Engineer: The target is a nitroreductase from Actinomycetes, possibly one domain of it, with this sequence: MDAIQFAGAMAREVVAQAVVSRGPGGDPAPSGTGARAARTAPPTRRQPRRRGIDSMEVGSMPLTGEYEPSTEKVVRDQVELYESSGGTEGTTLGSLIGPDDPERAGLPVVILTTIGAKSGRIRKTPLMRVEHDGSYAVVASKGGAPQHPVWYHNVVADPRVELQDGPVRQDMLAREVTGEEKTRWWARAVEAYPDYAEYQKNTDREIPVFVLEPAPQEH

The starting design is a 67-residue minibinder: SKLEEGSRLFNYLRLEFLKAFAEEPGGPSTSEDYKKARKLFLKKFLEYVKENGLEFDEKEFDDAFSQ

Co-folded model of the target and the binder:
Amino acid sequence: MDAIQFAGAMAREVVAQAVVSRGPGGDPAPSGTGARAARTAPPTRRQPRRRGIDSMEVGSMPLTGEYEPSTEKVVRDQVELYESSGGTEGTTLGSLIGPDDPERAGLPVVILTTIGAKSGRIRKTPLMRVEHDGSYAVVASKGGAPQHPVWYHNVVADPRVELQDGPVRQDMLAREVTGEEKTRWWARAVEAYPDYAEYQKNTDREIPVFVLEPAPQEH
Amino acid sequence: SKLEEGSRLFNYLRLEFLKAFAEEPGGPSTSEDYKKARKLFLKKFLEYVKENGLEFDEKEFDDAFSQ
């Protein structure tokens, strides 16, 4: 069976079944919780030592720390390729979804680096590229899921991030946008990746948008 | 590899799932609807993987909808 034909048929069938079988009350959702973190959060390293030195002087210093790779292999592999190639390979959505939808597969991605809110470890996430005049937007859509993505919580806890856009790596500060500024950045995000407009339809939560601006170099 | 193919197919199907969920008449109304659909999607995907000789690491499931 053609994977694209299967995807279309299965996606429609699954959604129709879930909506039609809607109960009079809500069912609790037990999945997607501690299986990842509880099983794979092995705490072998002592973290406080590293923070004591670097955090005193940082203002403008790059993010440093132990790297915690994604549990998803194709994400780990894309980040590795993106970084090791100096931003010349692994730079599109096709690394994550394959080649079967060329329009989507060719869309550029960036690598967002955040500090884990609980672990203090470095986390790296491929996100759709949304750029305007040297500033970027990162969209906490999680595909319209009811909860924010994990990197949202990391950025709220510590707005210092690194962004790699192709060969260019920058230390940046994240700022959540609202009102008219959010409206402008949302329009740019939808232009870059039209699926964002669909994701907002999936959820009652207002999807957060952060603007990334270059971090000050001196302190 | 069969694992990379399975993972990329999953991510593609996830995008198609999210699009279909957004397009459903009456629209999504609760996190329960989303969670039910997500469970069904994973079940159907794992059946397809088994039938087609692909591989998929189910531990990735917790992160699969984080993008």

What is the site like?

Analyst: It spans the target's N-terminal helix, the region around Leu96 and Arg104, the loop from Ser141 to Pro146 and the helix ending near Asn202. All structures and effects on binding here are computed, not measured.

Engineer: The first trial mutates binder lysine 44 to valine. What happens?

Analyst: Lys44, in helix 2, has no assignable partners, because the starting design cannot be placed reliably on the target. The mutation is predicted to be tolerated. Placement remains uncertain with valine, and the start stays the incumbent, our best design so far.

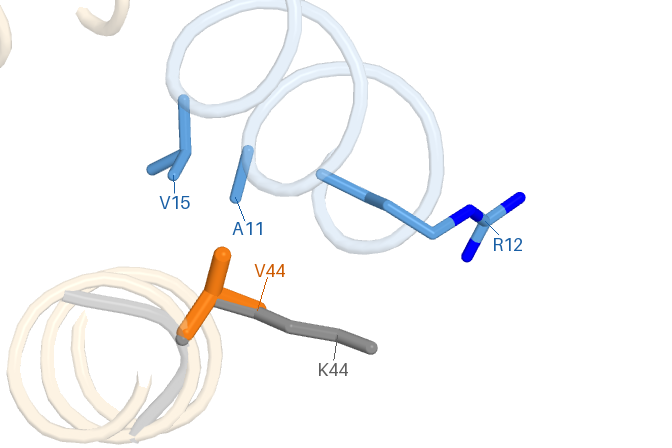
Lysine 44 to valine is overlaid near target Ala11, Arg12 and Val15, with the old side chain gray, the new orange and target residues blue. Here and below, any dashes link polar atoms that lie close in one sampled model; the text goes by what most predictions agree on, which may be fewer bonds.

Engineer: What about leucine 15 to glutamate with glutamine 67 to arginine?

Analyst: Leu15 is in helix 1 and Gln67 ends the binder, neither with dependable contacts. The pair is expected to reduce affinity and is dropped. The variant also lacks a trustworthy pose, so contacts cannot explain the loss.

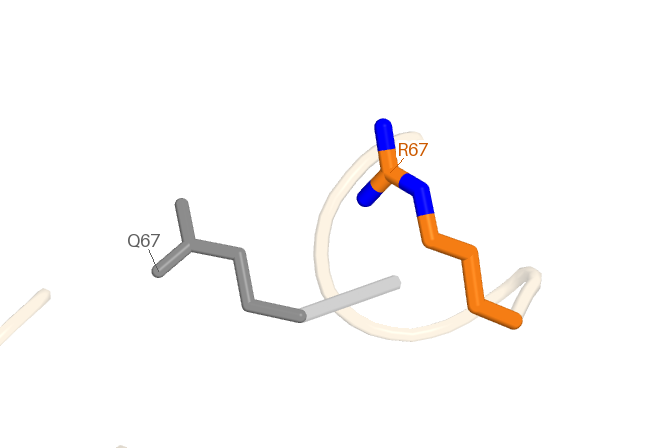
Glutamine 67 to arginine is overlaid, with no target residue close enough to draw.

Engineer: And glutamate 23 to valine?

Analyst: The partners of this helix 1 glutamate are likewise unknown. The predicted effect is negative, so the incumbent stands. With docking still unresolved, no structural reason is apparent.

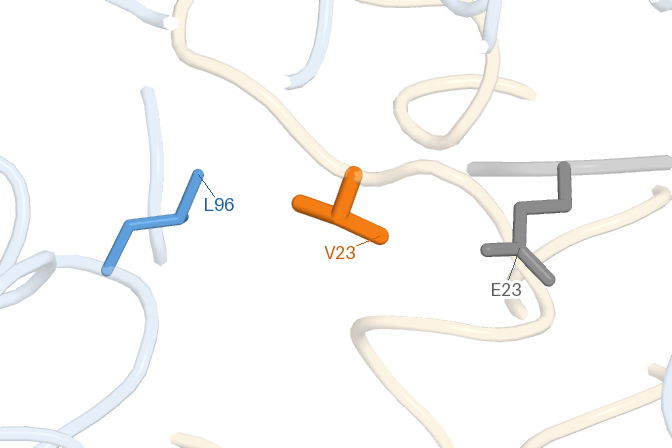
Glutamate 23 to valine is overlaid beside target Leu96.

Engineer: How does lysine 39 to serine fare?

Analyst: Lys39, in helix 2, has no reliable position against the target. Serine is predicted to be tolerated. It makes no consistent target contact and is not kept.

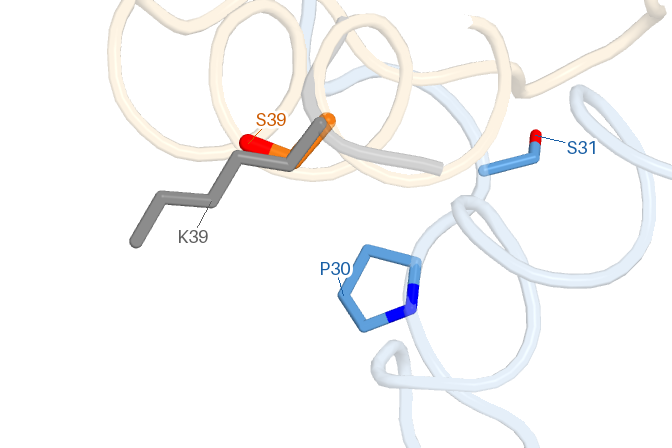
Lysine 39 to serine appears with target Pro30 and Ser31.

Engineer: What does tyrosine 12 to leucine do?

Analyst: Tyr12 sits in helix 1, its contacts undefined. The mutation is predicted to be advantageous and gives a new incumbent. Leu12 rests against target Ile4 and Ile97. A smaller, wholly nonpolar side chain probably fits between these isoleucines better than tyrosine's ring and hydroxyl.

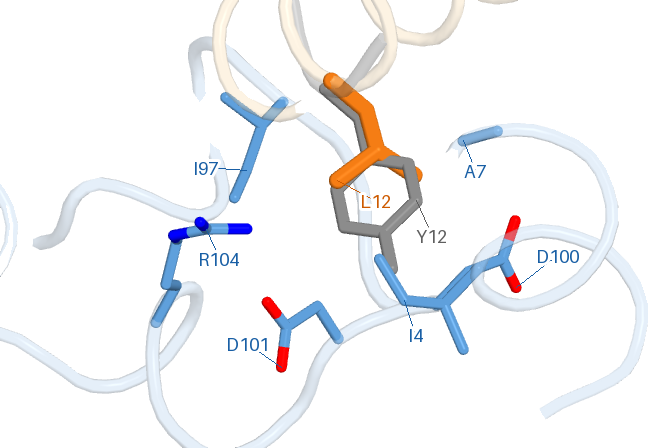
Tyrosine 12 to leucine is shown among target Ile4, Ala7, Ile97 and Arg104.

Engineer: On that background, what about leucine 15 to glutamate with glutamate 16 to isoleucine?

Analyst: In binder helix 1, Leu15 lies against target Ile97 and Arg104. Glu16 touches target Ile4, Ala7 and Gly8 and forms a salt bridge with Arg104, though near the like-charged Asp101. The pair is predicted to be severely damaging and is discarded. The variant has no dependable pose. Losing nonpolar packing and a salt bridge could explain this. Both trials containing Glu15 fare worse, but neither isolates it.

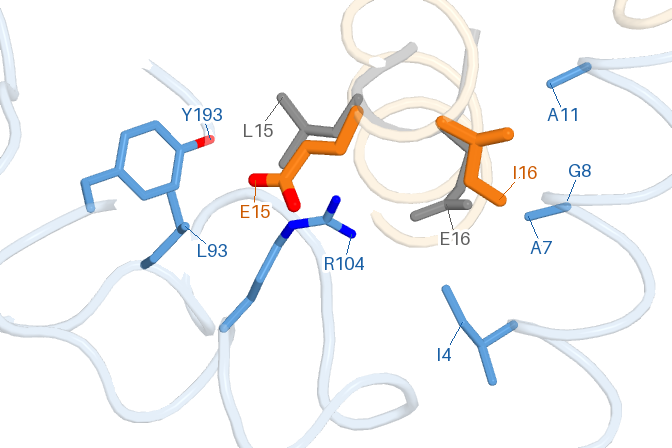
Leucine 15 to glutamate and glutamate 16 to isoleucine are laid onto the earlier pose near target Ile4, Ala7, Gly8 and Arg104.

Engineer: And leucine 13 to phenylalanine?

Analyst: Leu13, in helix 1, meets Phe6, Ala7 and Met10 of the target's N-terminal helix. The mutation is expected to enhance affinity greatly and is carried forward. Phe13 keeps the same partners, so its broader ring plausibly covers this hydrophobic patch more fully. Elsewhere, binder Arg8 and Phe61 gain contacts with target Val74 and Glu72, respectively, while binder Glu4, Asn11 and Ser31 lose contacts.

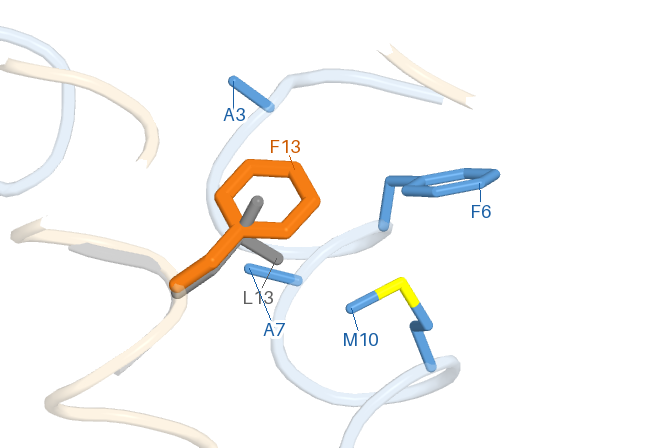
Leucine 13 to phenylalanine is shown with target Ala3, Phe6, Ala7 and Met10.

Engineer: What comes of serine 66 to asparagine?

Analyst: Ser66, in the binder's tail, only grazes target Lys142. The predicted effect is neutral, leaving the incumbent in place. Asn66 finds no lasting partner, and binder Tyr34 loses touch with target Ala145, suggesting that both contacts are marginal.

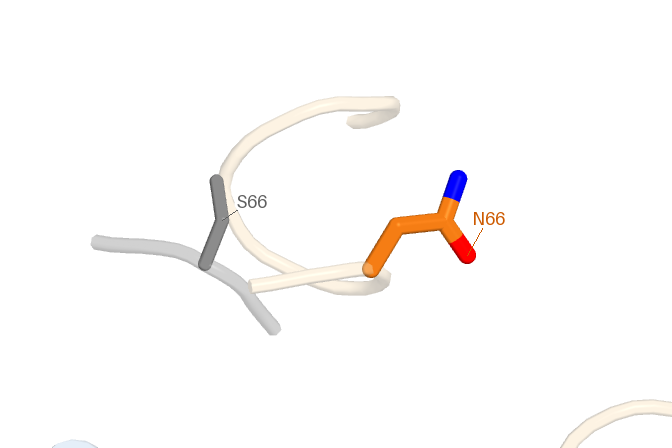
Serine 66 to asparagine is overlaid, with no target residue within drawing range.

Engineer: And tyrosine 34 to tryptophan?

Analyst: Tyr34, in helix 2, leans on target Ala145 and Pro146. Tryptophan is predicted to be tolerated and is not adopted. It has no persistent target contact, so the tyrosine's packing probably contributes little.

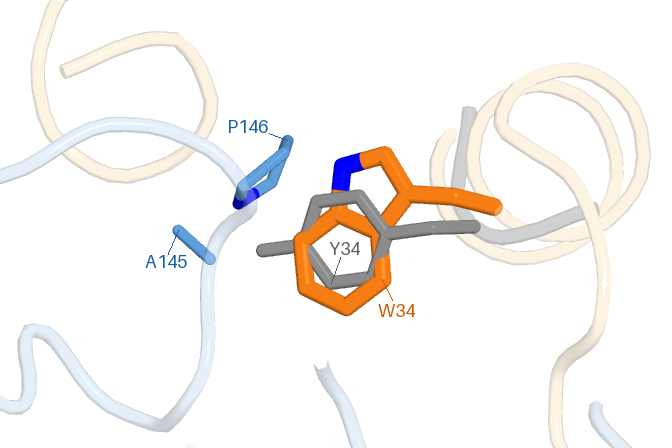
Tyrosine 34 to tryptophan appears beside target Ala145 and Pro146.

Engineer: What about phenylalanine 21 to alanine together with glycine 27 to methionine?

Analyst: Phe21, in helix 1, contacts target Val15 and Asn202, while Gly27, in the following loop, skims target Arg22 and Ala29. The predicted effect is positive, and both mutations enter the incumbent. Ala21 only brushes the ring's former partners, but Met27 now packs against target Val15. Binder Ser29 gains hydrogen bonds to the backbone of target Gly144 and Asn202, while binder Tyr34 leaves target Ala145 and Pro146. Removing the ring may let the loop settle as methionine takes over its packing, though neither mutation can be credited alone.

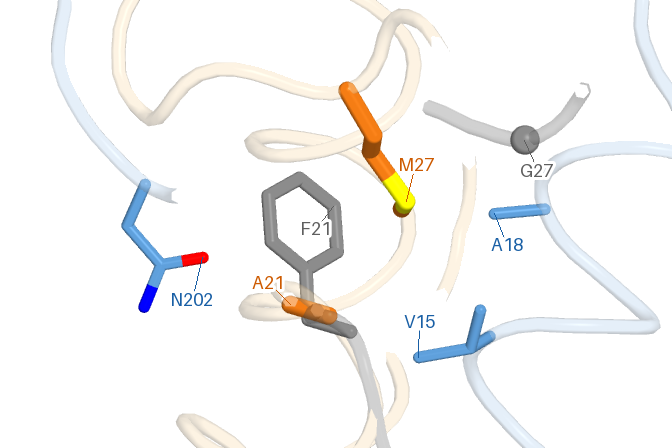
Phenylalanine 21 to alanine and glycine 27 to methionine are overlaid near target Val15, Ala18 and Asn202.

Engineer: How does glutamine 67 to phenylalanine compare?

Analyst: Gln67 now hydrogen-bonds to the backbone of target Pro126, touches target Leu127 and Met128, and bonds through its own backbone to target Ser141. Predicted affinity is about the same, so glutamine stays. Phe67 lies on target Leu96 instead. Binder Glu60 gains a backbone hydrogen bond to target Thr71, and binder Lys44 loses its salt bridge to target Glu13. These exchanges may roughly cancel.

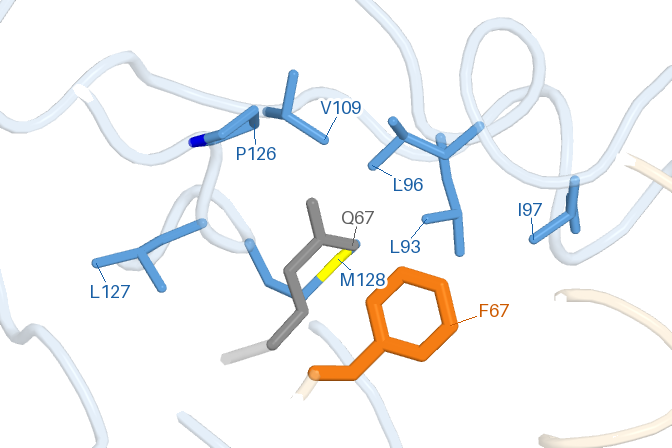
Glutamine 67 to phenylalanine is shown with target Leu96, Pro126, Leu127 and Met128.

Engineer: And arginine 8 to tyrosine?

Analyst: Arg8, in helix 1, runs along target Leu96, Ile97 and Gly98 and hydrogen-bonds to the backbone of target Ser95. The mutation is predicted to be tolerated, without displacing the incumbent. Tyr8 keeps the packing but loses the bond, suggesting that surface coverage matters more here, although contacts elsewhere also shift.

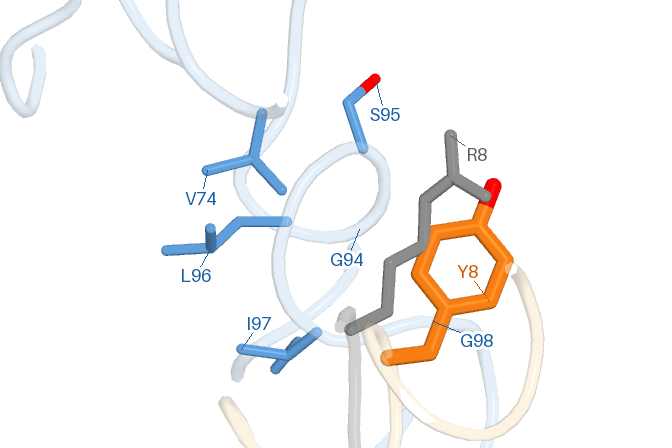
Arginine 8 to tyrosine appears alongside target Ser95, Leu96, Ile97 and Gly98.

Engineer: What does threonine 30 to methionine do?

Analyst: Thr30, in the loop between the binder's helices, touches target Pro146. Little change in affinity is expected, and threonine is retained. Methionine meets the same proline, so its extra length apparently adds nothing useful.

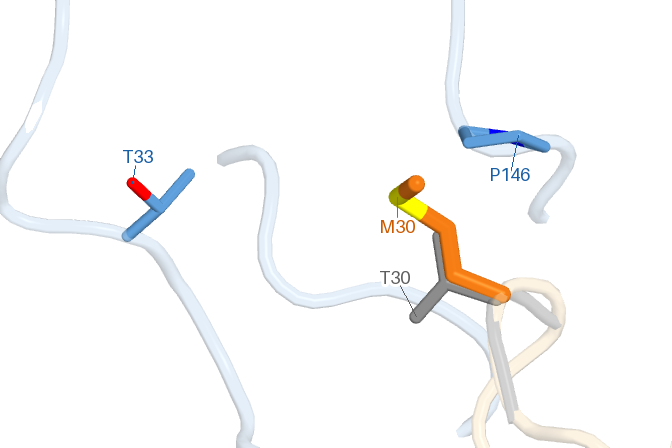
Threonine 30 to methionine is shown near target Thr33 and Pro146.

Engineer: And phenylalanine 41 to histidine?

Analyst: Phe41, in helix 2, sits against target Met10. The predicted effect is neutral, and the incumbent holds. His41 reaches both target Met10 and Val14, while binder Ala37 loses contact with target Val15. A smaller, more polar ring seems adequate here.

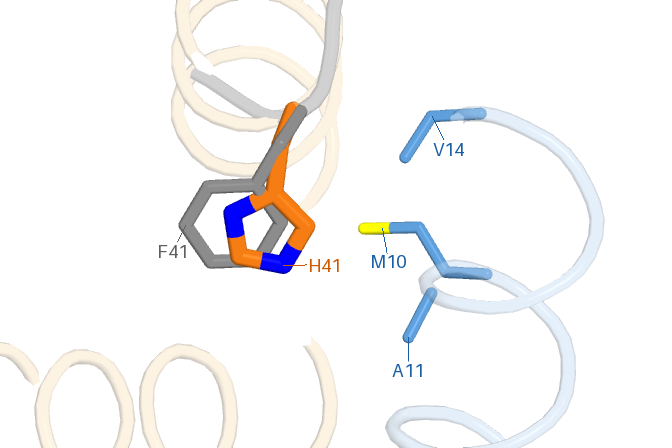
Phenylalanine 41 to histidine appears with target Met10, Ala11 and Val14.

Engineer: What about serine 29 to alanine?

Analyst: This loop serine's hydroxyl bonds to the backbone of target Gly144 and Asn202, and its own backbone also bonds to that of Asn202. Alanine is predicted to be tolerated but is not carried forward. It keeps only the bond between backbones, while binder Glu32 gains a backbone hydrogen bond to target Asp27. The hydroxyl appears dispensable, or its loss is compensated.

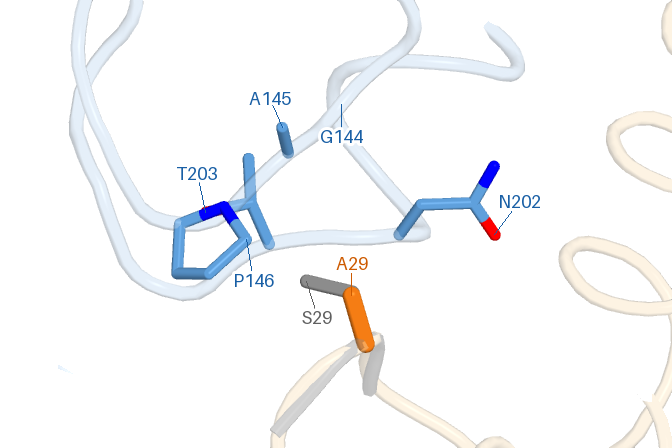
Serine 29 to alanine is shown among target Gly144, Ala145, Pro146 and Asn202.

Engineer: Which design ranks best overall?

Analyst: The one combining Leu12, Phe13, Ala21 and Met27. It has a confidently modelled interface and is predicted to bind far better than the start: SKLEEGSRLFNLFRLEFLKAAAEEPGMPSTSEDYKKARKLFLKKFLEYVKENGLEFDEKEFDDAFSQ

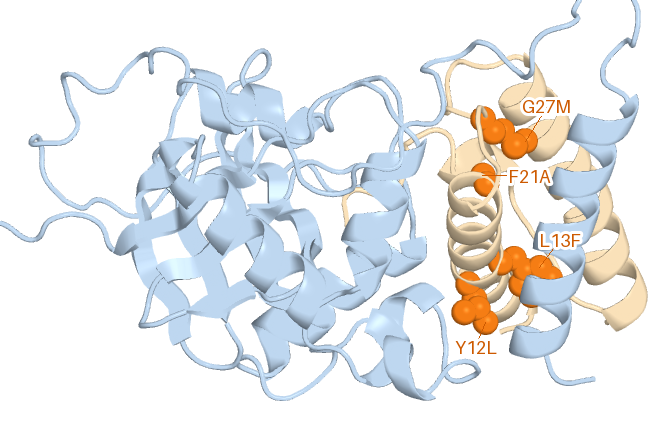
The final complex shows the target in pale blue and the binder in pale orange, with side chains that differ from the start as orange spheres.

Engineer: So what does this target want from a binder?

Analyst: The predictions favor a hydrophobic face on binder helix 1: leucine at 12 between target Ile4 and Ile97, and especially phenylalanine at 13 against target Phe6, Ala7 and Met10. They favor keeping binder Leu15 and Glu16, which supply packing and a salt bridge at target Arg104. They also prefer a small residue at binder position 21 paired with methionine at 27, which covers target Val15.

Binder positions 8, 29, 30, 34, 41, 66 and 67 accept the alternatives tried with no clear predicted gain, so a modelled contact is not necessarily an important one. The predictions argue against tyrosine at 12 and against glutamate at 15 combined with either isoleucine at 16 or arginine at 67. Valine at 23 is also disfavored, though that evidence comes only from the uncertainly placed starting design.